# Shaping an antibody against a LuxR-type protein from Kitasatospora

A tryptophan in a loop between helices is the landmark of this site on an HTH luxR-type domain-containing protein from Kitasatospora. The binder is an antibody Fv, with its VH and VL chains each numbered sequentially. Every structure and every verdict on binding here comes from computation, not experiment.

Target sequence, possibly one domain of the protein: MTAADQQDAVHLTRLRDLTAQEHKLAVLVATGIGPRGIAAAPGPYRSTEAARKAVEALLRRTGARTRPQLSGWMAAAGLISAPIDTEGVAAARSGLPPRCLTILYGWADGLTTEAVARVLGLGAAQKSMAAYLRTLFLRLGVWSPEEAVVVGVLTGLVEPAPPGEAAS

Starting design: VH: QVQLVQSGAEVKKPGSSVKVSCKASGGTSSDLIISWVRQAPGQGLEWMGRILLSRGKANYAQKFQGRVTITADESTSTAYMELSSLRSEDTAVYYCASENFQEDSWRDGLAIWGQGTMVTVSS VL: DIQMTQSPSSLSASVGDRVTITCRASQGDDDFLAWYQQKPGKAPKLLIYDADKLQTGVPSRFSGSGSGTDFTFTISSLQPEDIATYYCQQQDYGDMTFGGGTKVEIK

This is the structural model for those sequences.
């Protein structure tokens, strides 16, 4: 067993050791729902602040830097899933435009949308960035970075990086 | 130019559900994003959710998560909003509105509005 | 999730006055903001999109500015037909949020 295999095993164990409540929270996060939506959903988080803190704690416990990164890890481990329509399968087969793939890889690697925009030489709110996000969301049939990464993982467009590695 | 036409006014009892339709016509409607916005009498605008008409993919405002279901029938270019477990506070005008996909930006604002559908919830 | 604070909630001004309405978002870094006009009994009408872009057919006395968390809507010379309630609206990838509205009246 290599050092990389041992790190992958520890990582998967950490994800699989989540409580049922933490796993349910990760499922909600993977839908792109924010802290207010989490607080409104059935569960123990009765305020937006409690939900926000619970998500922050979940990220710390799993070692994820961002919500999309956690969602990708959970999908790759088989711990969450999403339905994928025929257009999503077709997008996976034909590939995405290179800049859309860069965005998807960046989110899966724990970069913020702002950080990915800098990688592309763009501002996060610039019209070029918005156009790439529109294309990516339309092709994958999603509304959020979390959903995009989940679909990307499930279709094989992206493979999440292990914890602790960051591309800059 | 796309036009949005909604179904007629409804009177409902508490605890029931309502389903409002929004038909898009004119122009190219396959890429439309249809949002649902409500307004209680004398109150402001509340976004409820939206759907990508061509993909049938919806997302919802946190307040309405679990009570609202937005669906689409692409073959008729029609979006539907269903609100369940109705309460008197759900008495409002319900609008559908379109985000214009023909711009370079994902968030172009709601340029086209339906006429509104009054839903009254009373016993 | 975005919270929009729109102010003032109401104002009265004279014909010809400059009217200013502000919106502040709880989260920064998003330039995707729109302004709407709504007259009683009517659906809202889009005036400004992308913070500062005038929708087709909207008079040039209406303008928008701002970025990040702070946005401003201006009527350069208030006209009688501008009596309405005005709403800002911002969105991120998964949500849209309207401000609380500003009722504009003539003195």
């Amino acid at each position: 067993m290599t050092a990389a295999d041992q790190q992958d095993a520890v990582h998967l164990t950490r994800l699989r050791d989540l409580t049922a409540q933490e796993h349910k929270l990760a499922v909600l996060v993977a839908t792109g729902i924010g802290p207010r939506g989490i607080a409104a959903a059935p569960g123990p988080y009765r305020s937006t602040e409690a939900a926000r803190k619970a998500v922050e704690a979940l990220l710390r416990r799993t070692g994820a830097r961002t919500r999309p990164q956690l969602s990708g890890w959970m999908a790759a481990a088989g711990l969450i899933s999403a339905p994928i329509d025929t257009e999503g399968v077709a997008a996976a087969r034909s590939g995405l435009p290179p800049r859309c793939l860069t965005i998807l890889y960046g989110w899966a690697d724990g970069l913020t949308t702002e950080a990915v925009a800098r990688v592309l030489g763009l501002g996060a709110a610039q019209k070029s960035m918005a156009a790439y996000l529109r294309t990516l969301f339309l092709r994958l049939g999603v509304w959020s970075p979390e959903e995009a990464v989940v679909v990307g993982v499930l279709t094989g467009l992206v493979e999440p990086a292990p914890p602790g590695e960051a591309a800059s | 130019q796309v036009q949005l036409v909604q179904s007629g006014a409804e009177v409902k009892k508490p605890g029931s559900s309502v389903k409002v339709s929004c038909k898009a016509s004119g122009g190219t409607s396959s890429d439309l994003i249809i949002s649902w916005v409500r307004q209680a009498p004398g109150q402001g605008l509340e976004w409820m959710g939206r759907i990508l008409l061509s993909r049938g993919k919806a997302n919802y405002a946190q307040k309405f998560q679990g009570r609202v279901t937005i669906t689409a029938d692409e073959s008729t270019s029609t979006a539907y909003m269903e609100l369940s477990s109705l309460r008197s506070e759900d008495t409002a005008v319900y609008y559908c509105a379109s985000e214009n996909f023909q711009e370079d930006s994902w968030r172009d604002g709601l340029a086209i509005w339906g006429q509104g559908t009054m839903v009254t919830v009373s016993s | 999730d975005i919270q929009m604070t729109q102010s003032p909630s109401s104002l009265s001004a004279s014909v010809g006055d400059r009217v200013t309405i502000t919106c502040r978002a709880s989260q920064g870094d998003d330039d995707f903001l729109a302004w709407y006009q709504q007259k009683p009994g009517k659906a809202p009408k889009l005036l400004i999109y992308d913070a500062d872009k005038l929708q087709t057919g909207v008079p040039s006395r209406f303008s928008g500015s701002g970025s990040g968390t702070d946005f401003t809507f201006t009527i350069s010379s208030l006209q009688p037909e501008d009596i309405a309630t005005y709403y800002c609206q911002q969105q991120d990838y998964g949500d849209m949020t309207f401000g609380g509205g500003t009722k504009v009246e003539i003195k």

In the starting model, VH I33, R50, L52, K57 and N59 surround that tryptophan, target W143. VL Y93 lies against target L133, F137 and P145. Each trial mutates the baseline, the best design so far, and is compared with it.

## Trial 1

Q: What happens with VH K57S, VH D104P and VL Y93D?

A: Predicted affinity falls, and no reliable pose emerges. VH K57 had packed on target W143 and formed a salt bridge with E147, while VL Y93 had covered a nonpolar patch and hydrogen-bonded to target T113. VH D104 only grazed target K127. Shortening the lysine and tyrosine may remove support, but the mutations cannot be judged separately.

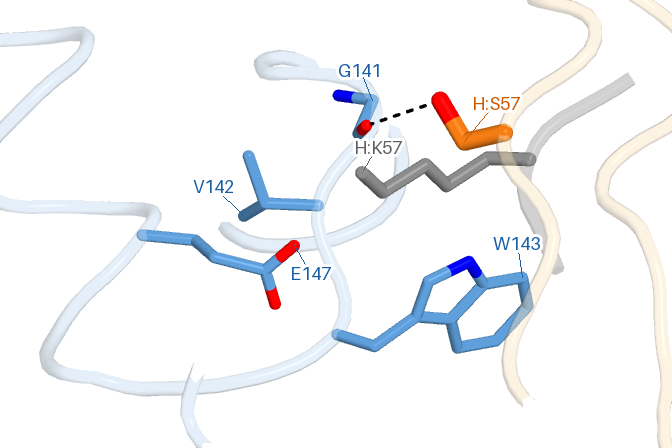
VH K57S near target W143 and E147, with the old side chain gray, the new one orange and target residues blue. Throughout, dashed lines are the polar contacts of just the one model drawn; the discussion ignores those that don't recur across predictions.

## Trial 2

Q: How do VH R50L and VH W106L fare?

A: They bring a predicted loss, with the binder's placement uncertain. VH R50 had rested on target W143, and VH W106 on target R134. Arginine and tryptophan offer flat faces for such pairings, which leucine probably cannot reproduce.

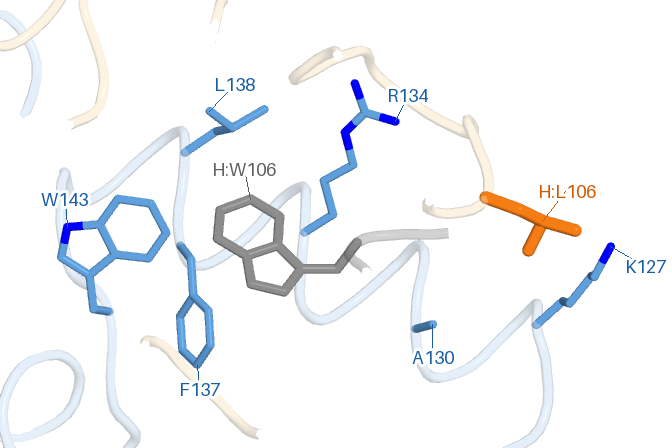
VH W106L near target A130 and R134, with the variant laid onto the earlier pose.

## Trial 3

Q: What about VH K57Y, VH E103L and VH S105R?

A: Predicted affinity falls, and the model settles on no trustworthy complex. Of the original residues, only VH K57 had steady target contacts. Tyrosine cannot replace its charge beside target E147, though the two CDR-H3 mutations may also contribute.

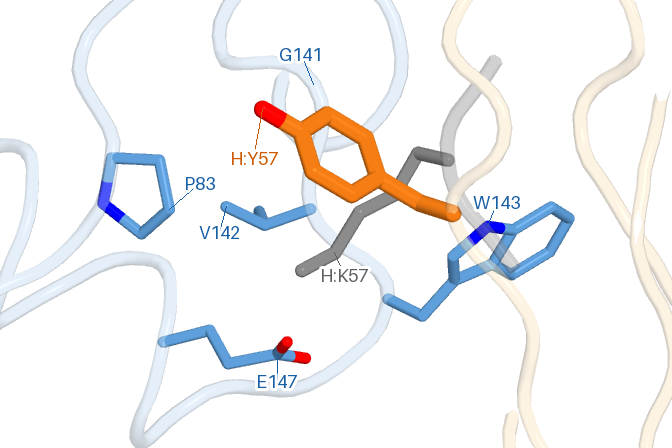
VH K57Y near target W143 and E147.

## Trial 4

Q: What does VL Y93M do alone?

A: Predicted affinity holds about level, so the baseline stays. Methionine gives up the hydrogen bond to target T113, keeps the packing on L133, F137 and P145, and reaches W107. The added nonpolar contact may offset the lost bond.

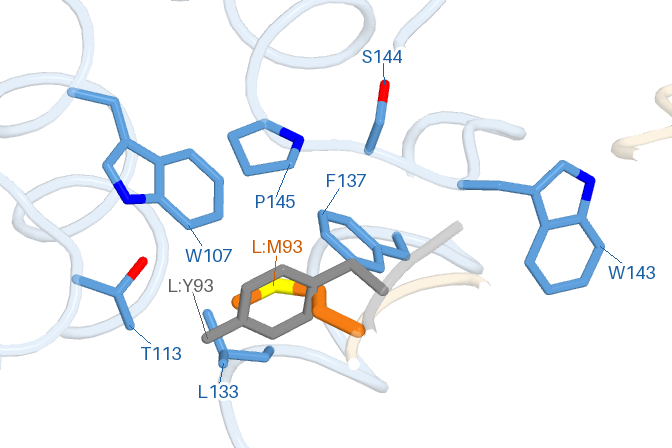
VL Y93M among target W107, T113, L133, F137 and P145.

## Trial 5

Q: What follows from VH L52M and VH R55K in CDR-H2?

A: The pair yields a predicted gain and becomes the baseline. VH M52 keeps leucine's contacts with target L138 and W143 and adds G141. VH K55 also lies on G141, giving up arginine's salt bridges to target D85 and E87 and its hydrogen bonds to the L138 and R139 backbone. A closer fit to the loop may outweigh those losses, though neither mutation is isolated here.

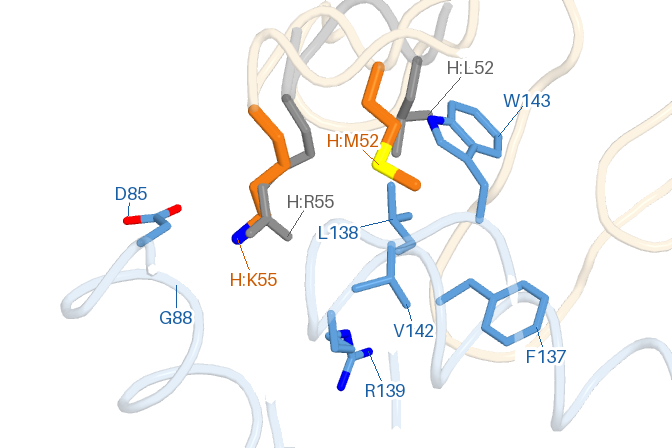
VH R55K and L52M near target D85, L138, R139 and W143.

## Trial 6

Q: How does VH M52Y fare with VL D29F and VL D30K?

A: Predicted affinity falls. VH Y52 keeps methionine's packing partners, adds target V142 and hydrogen-bonds to the L138 and V142 backbone. VL F29 loses a backbone hydrogen bond to target Q126, which VL position 30 still only brushes. The lost bond or the bulkier ring could be responsible, so extra contacts are no guarantee.

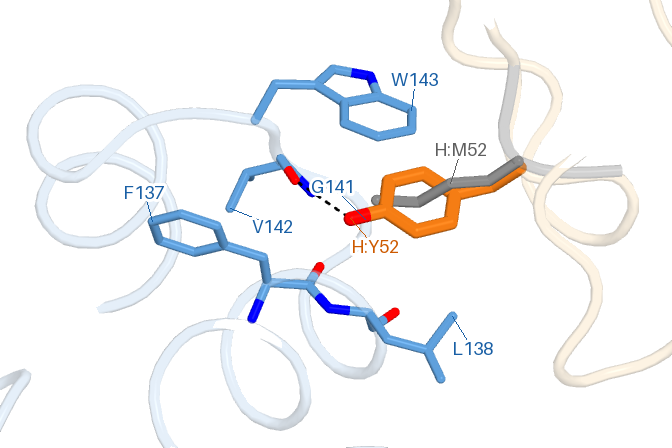
VH M52Y beside target L138, G141, V142 and W143.

## Trial 7

Q: What comes of VH E103I and VL Y93E?

A: Predicted affinity is about unchanged, and neither is kept. VL E93 leaves the nonpolar patch to hydrogen-bond with the backbone of target G34, while VH I103 loses a faint contact with target R139. The pose shifts, and VL D95 gains a salt bridge to target R36. These polar contacts may compensate for the lost packing.

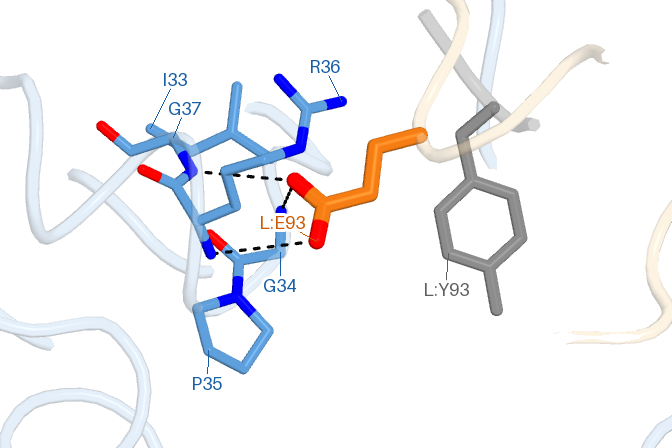
VL Y93E near target G34 and R36, with the old binder laid onto the new pose.

## Trial 8

Q: What is the effect of VH K57R?

A: There is no clear predicted change, and lysine stays. In a shifted pose, arginine preserves the salt bridge to target E147 and the backbone hydrogen bond to W143, while its packing moves from W143 to G141. Either long, positive side chain seems acceptable.

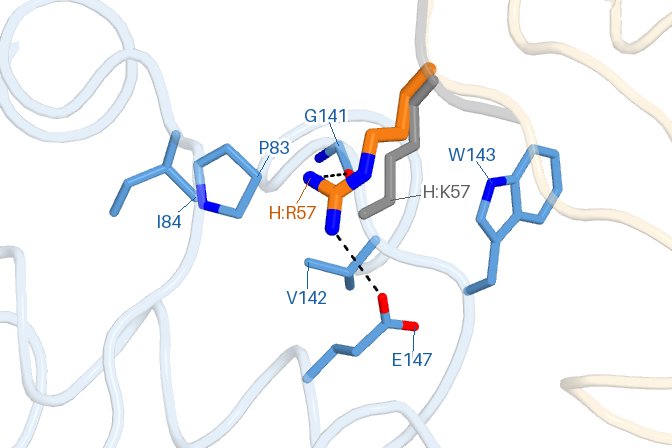
VH K57R near target G141, W143 and E147.

## Trial 9

Q: What happens with VH D104N, VL D29V and VL Y93G?

A: The result is a predicted loss. VL G93 has no side chain to cover target L133, F137 and P145, and VL V29 loses the backbone hydrogen bond to target Q126. VH position 104 has no steady contact either way. Uncovering the patch with little in exchange is a plausible cause.

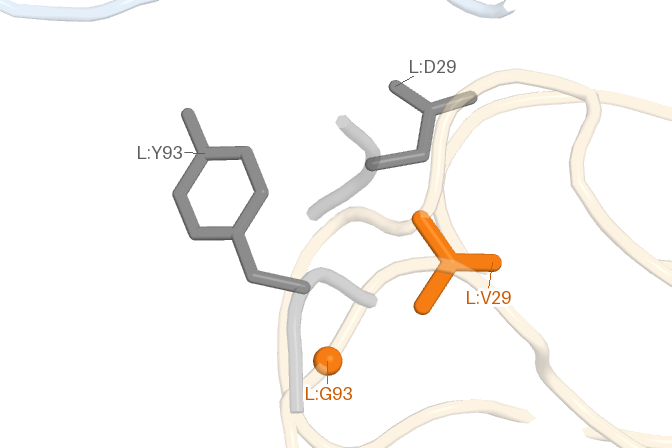
VL Y93G and D29V, with the old binder laid onto the new pose and no target residue close enough to draw.

## Trial 10

Q: How do VH R107G, VH D108W and VL D30L fare?

A: Predicted affinity rises, and all three enter the baseline. VH D108 had no steady contact, whereas W108 lies on target A130 and L133. VL L30 meets target T113, where aspartate had only skimmed Q126. VH position 107 stays out of contact, but VH M52 now reaches target F137. Better coverage of this nonpolar helix face probably helps, though the credit cannot be divided.

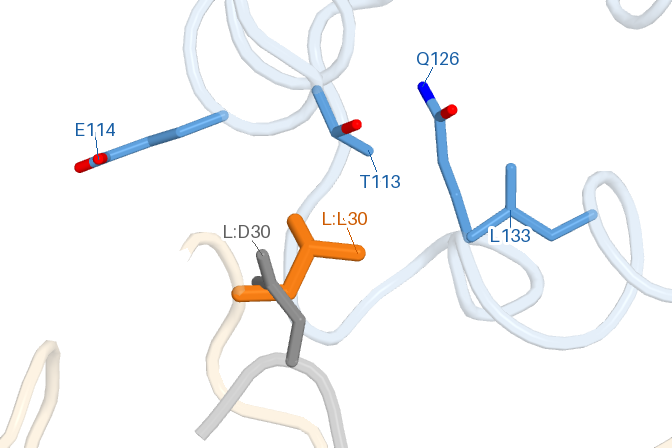
VL D30L near target T113, E114, Q126 and L133.

## Trial 11

Q: What does VL G94R do in CDR-L3?

A: It gives a predicted gain and is carried forward. Glycine hardly reached target W143. Arginine packs on G32, W143 and S144 and forms a salt bridge with E147, although VH K57 loses its backbone hydrogen bond to W143. A long, positive side chain appears well suited to an aromatic ring with an acid nearby.

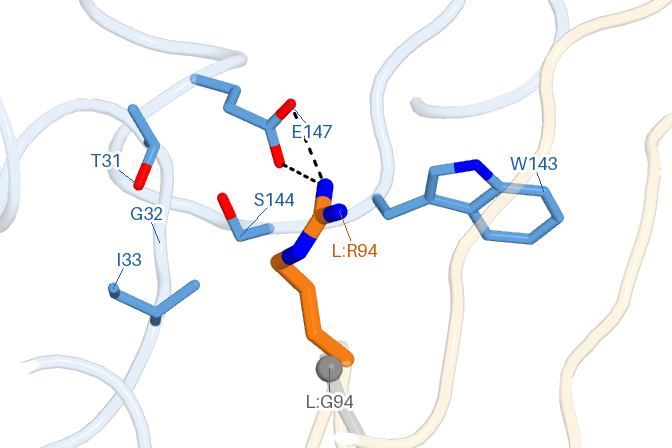
VL G94R among target G32, W143, S144 and E147.

## Trial 12

Q: What about VH N59G?

A: Predicted affinity falls sharply. Asparagine had packed on target W143, which glycine scarcely touches. VL R94 also loses that ring, and VH K57 regaining its bonds to target W143 and E147 is not enough. VH N59 may help hold the enclosure around the tryptophan together.

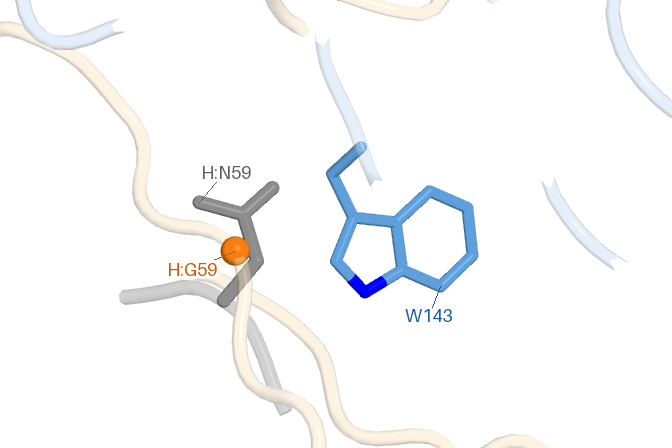
VH N59G beside target W143.

## Trial 13

Q: What follows from VL Y93F?

A: A predicted loss follows. Phenylalanine still covers target F137 and P145 and exchanges S144 for L133, but it has no hydroxyl to bond with T113. VL R94 also slips off target W143. The hydroxyl may help position this loop in the current baseline, although methionine and glutamate managed without it in earlier ones.

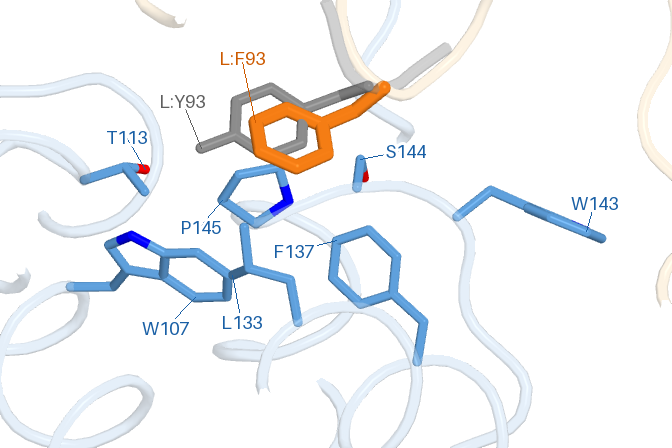
VL Y93F among target T113, L133, F137 and P145.

## Trial 14

Q: What happens when VH M52L restores the starting residue?

A: The predicted loss is large. Leucine retains target L138 and W143 but misses F137 and G141. The pose shifts, and VH D31 loses its backbone hydrogen bond to target R134. This single mutation shows that methionine matters in this baseline, probably because its flexible, unbranched chain reaches farther.

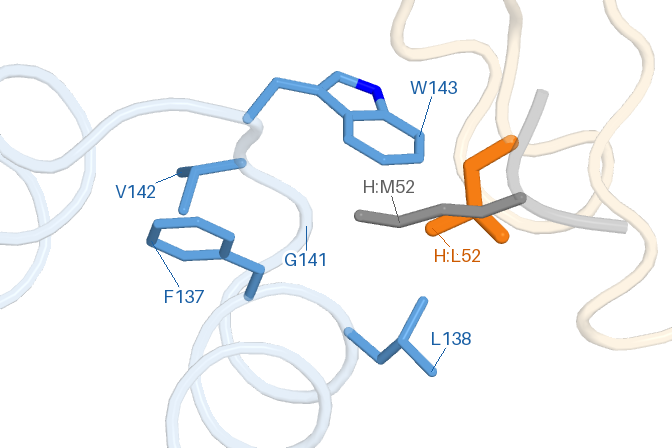
VH M52L near target F137, L138, G141 and W143.

## Trial 15

Q: What is the effect of VL L30G?

A: Predicted affinity barely moves, and leucine stays. Glycine loses the packing on target T113, while VL R94 gains a hydrogen bond to the backbone of target T31. The leucine contact seems dispensable, which suggests that the VH mutations mattered more in trial 10.

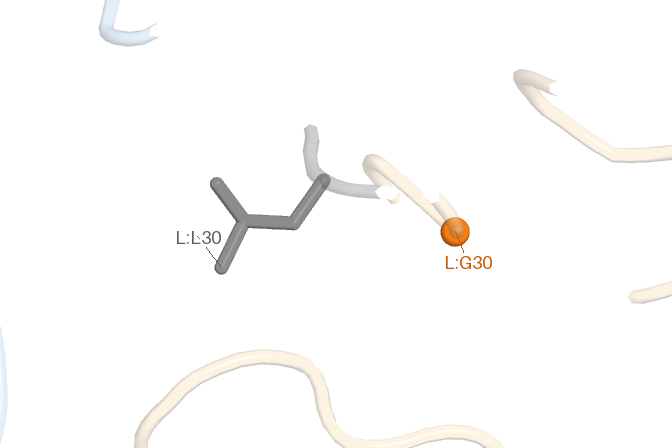
VL L30G, with the old binder laid onto the new pose and no target residue close enough to draw.

## Trial 16

Q: How do VH K55L, VL D29P and VL D50E fare?

A: Predicted affinity falls steeply. VH K55 had come to lie on target E87 and hydrogen-bond to the R139 backbone, and leucine does neither. VL P29 loses a hydrogen bond to target T113, while VL position 50 stays marginal. The pose shifts, taking VH M52 off target F137. Losing polar anchors on both chains may explain the drop.

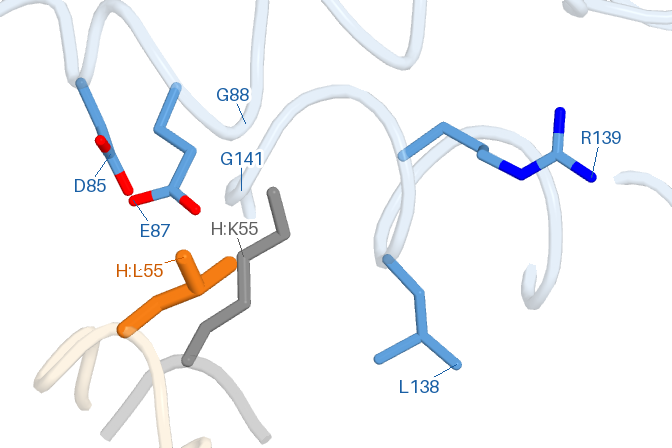
VH K55L near target E87, L138, R139 and G141.

## The resulting design

The best design is the one from trial 11, carrying VH L52M, R55K, R107G and D108W with VL D30L and G94R. It shows a large predicted gain over the start, and its interface is modelled with confidence.

Final design: VH: QVQLVQSGAEVKKPGSSVKVSCKASGGTSSDLIISWVRQAPGQGLEWMGRIMLSKGKANYAQKFQGRVTITADESTSTAYMELSSLRSEDTAVYYCASENFQEDSWGWGLAIWGQGTMVTVSS VL: DIQMTQSPSSLSASVGDRVTITCRASQGDLDFLAWYQQKPGKAPKLLIYDADKLQTGVPSRFSGSGSGTDFTFTISSLQPEDIATYYCQQQDYRDMTFGGGTKVEIK

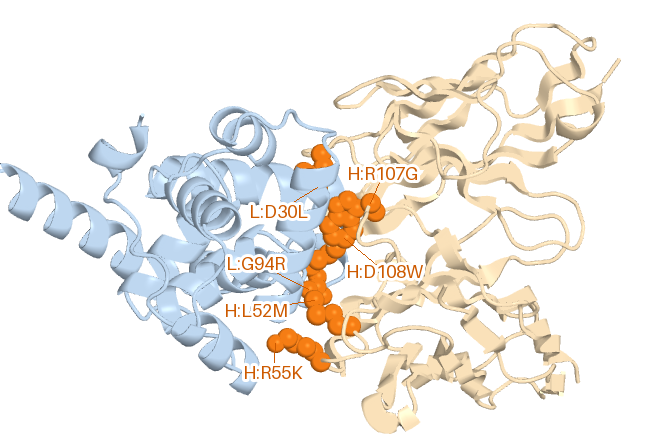
The whole final complex, with the target pale blue, the binder pale orange and side chains that differ from the start as orange spheres.

## What this target wants

The predictions favor enclosing target W143. The clearest evidence supports flexible, nonpolar methionine at VH 52, asparagine rather than glycine at VH 59, and arginine at VL 94, which also reaches target E147. VH I33, R50 and K57 complete the enclosure, with arginine an acceptable substitute at VH 57 in an earlier baseline.

Along target A130 to F137, the models favor broad side chains. Tyrosine at VL 93 combines packing with a hydrogen bond to target T113. Tryptophans at VH 106 and 108 cover the helix, though they were changed only alongside other mutations. The same caution applies to the polar anchors VH K55 and VL D29. VL 30 appears forgiving.

The predictions argue against leucine at VH 52, glycine at VH 59 and phenylalanine at VL 93. They also discourage combinations that remove the positive charge at VH 55 or 57, or that leave the nonpolar patch uncovered without compensating contacts.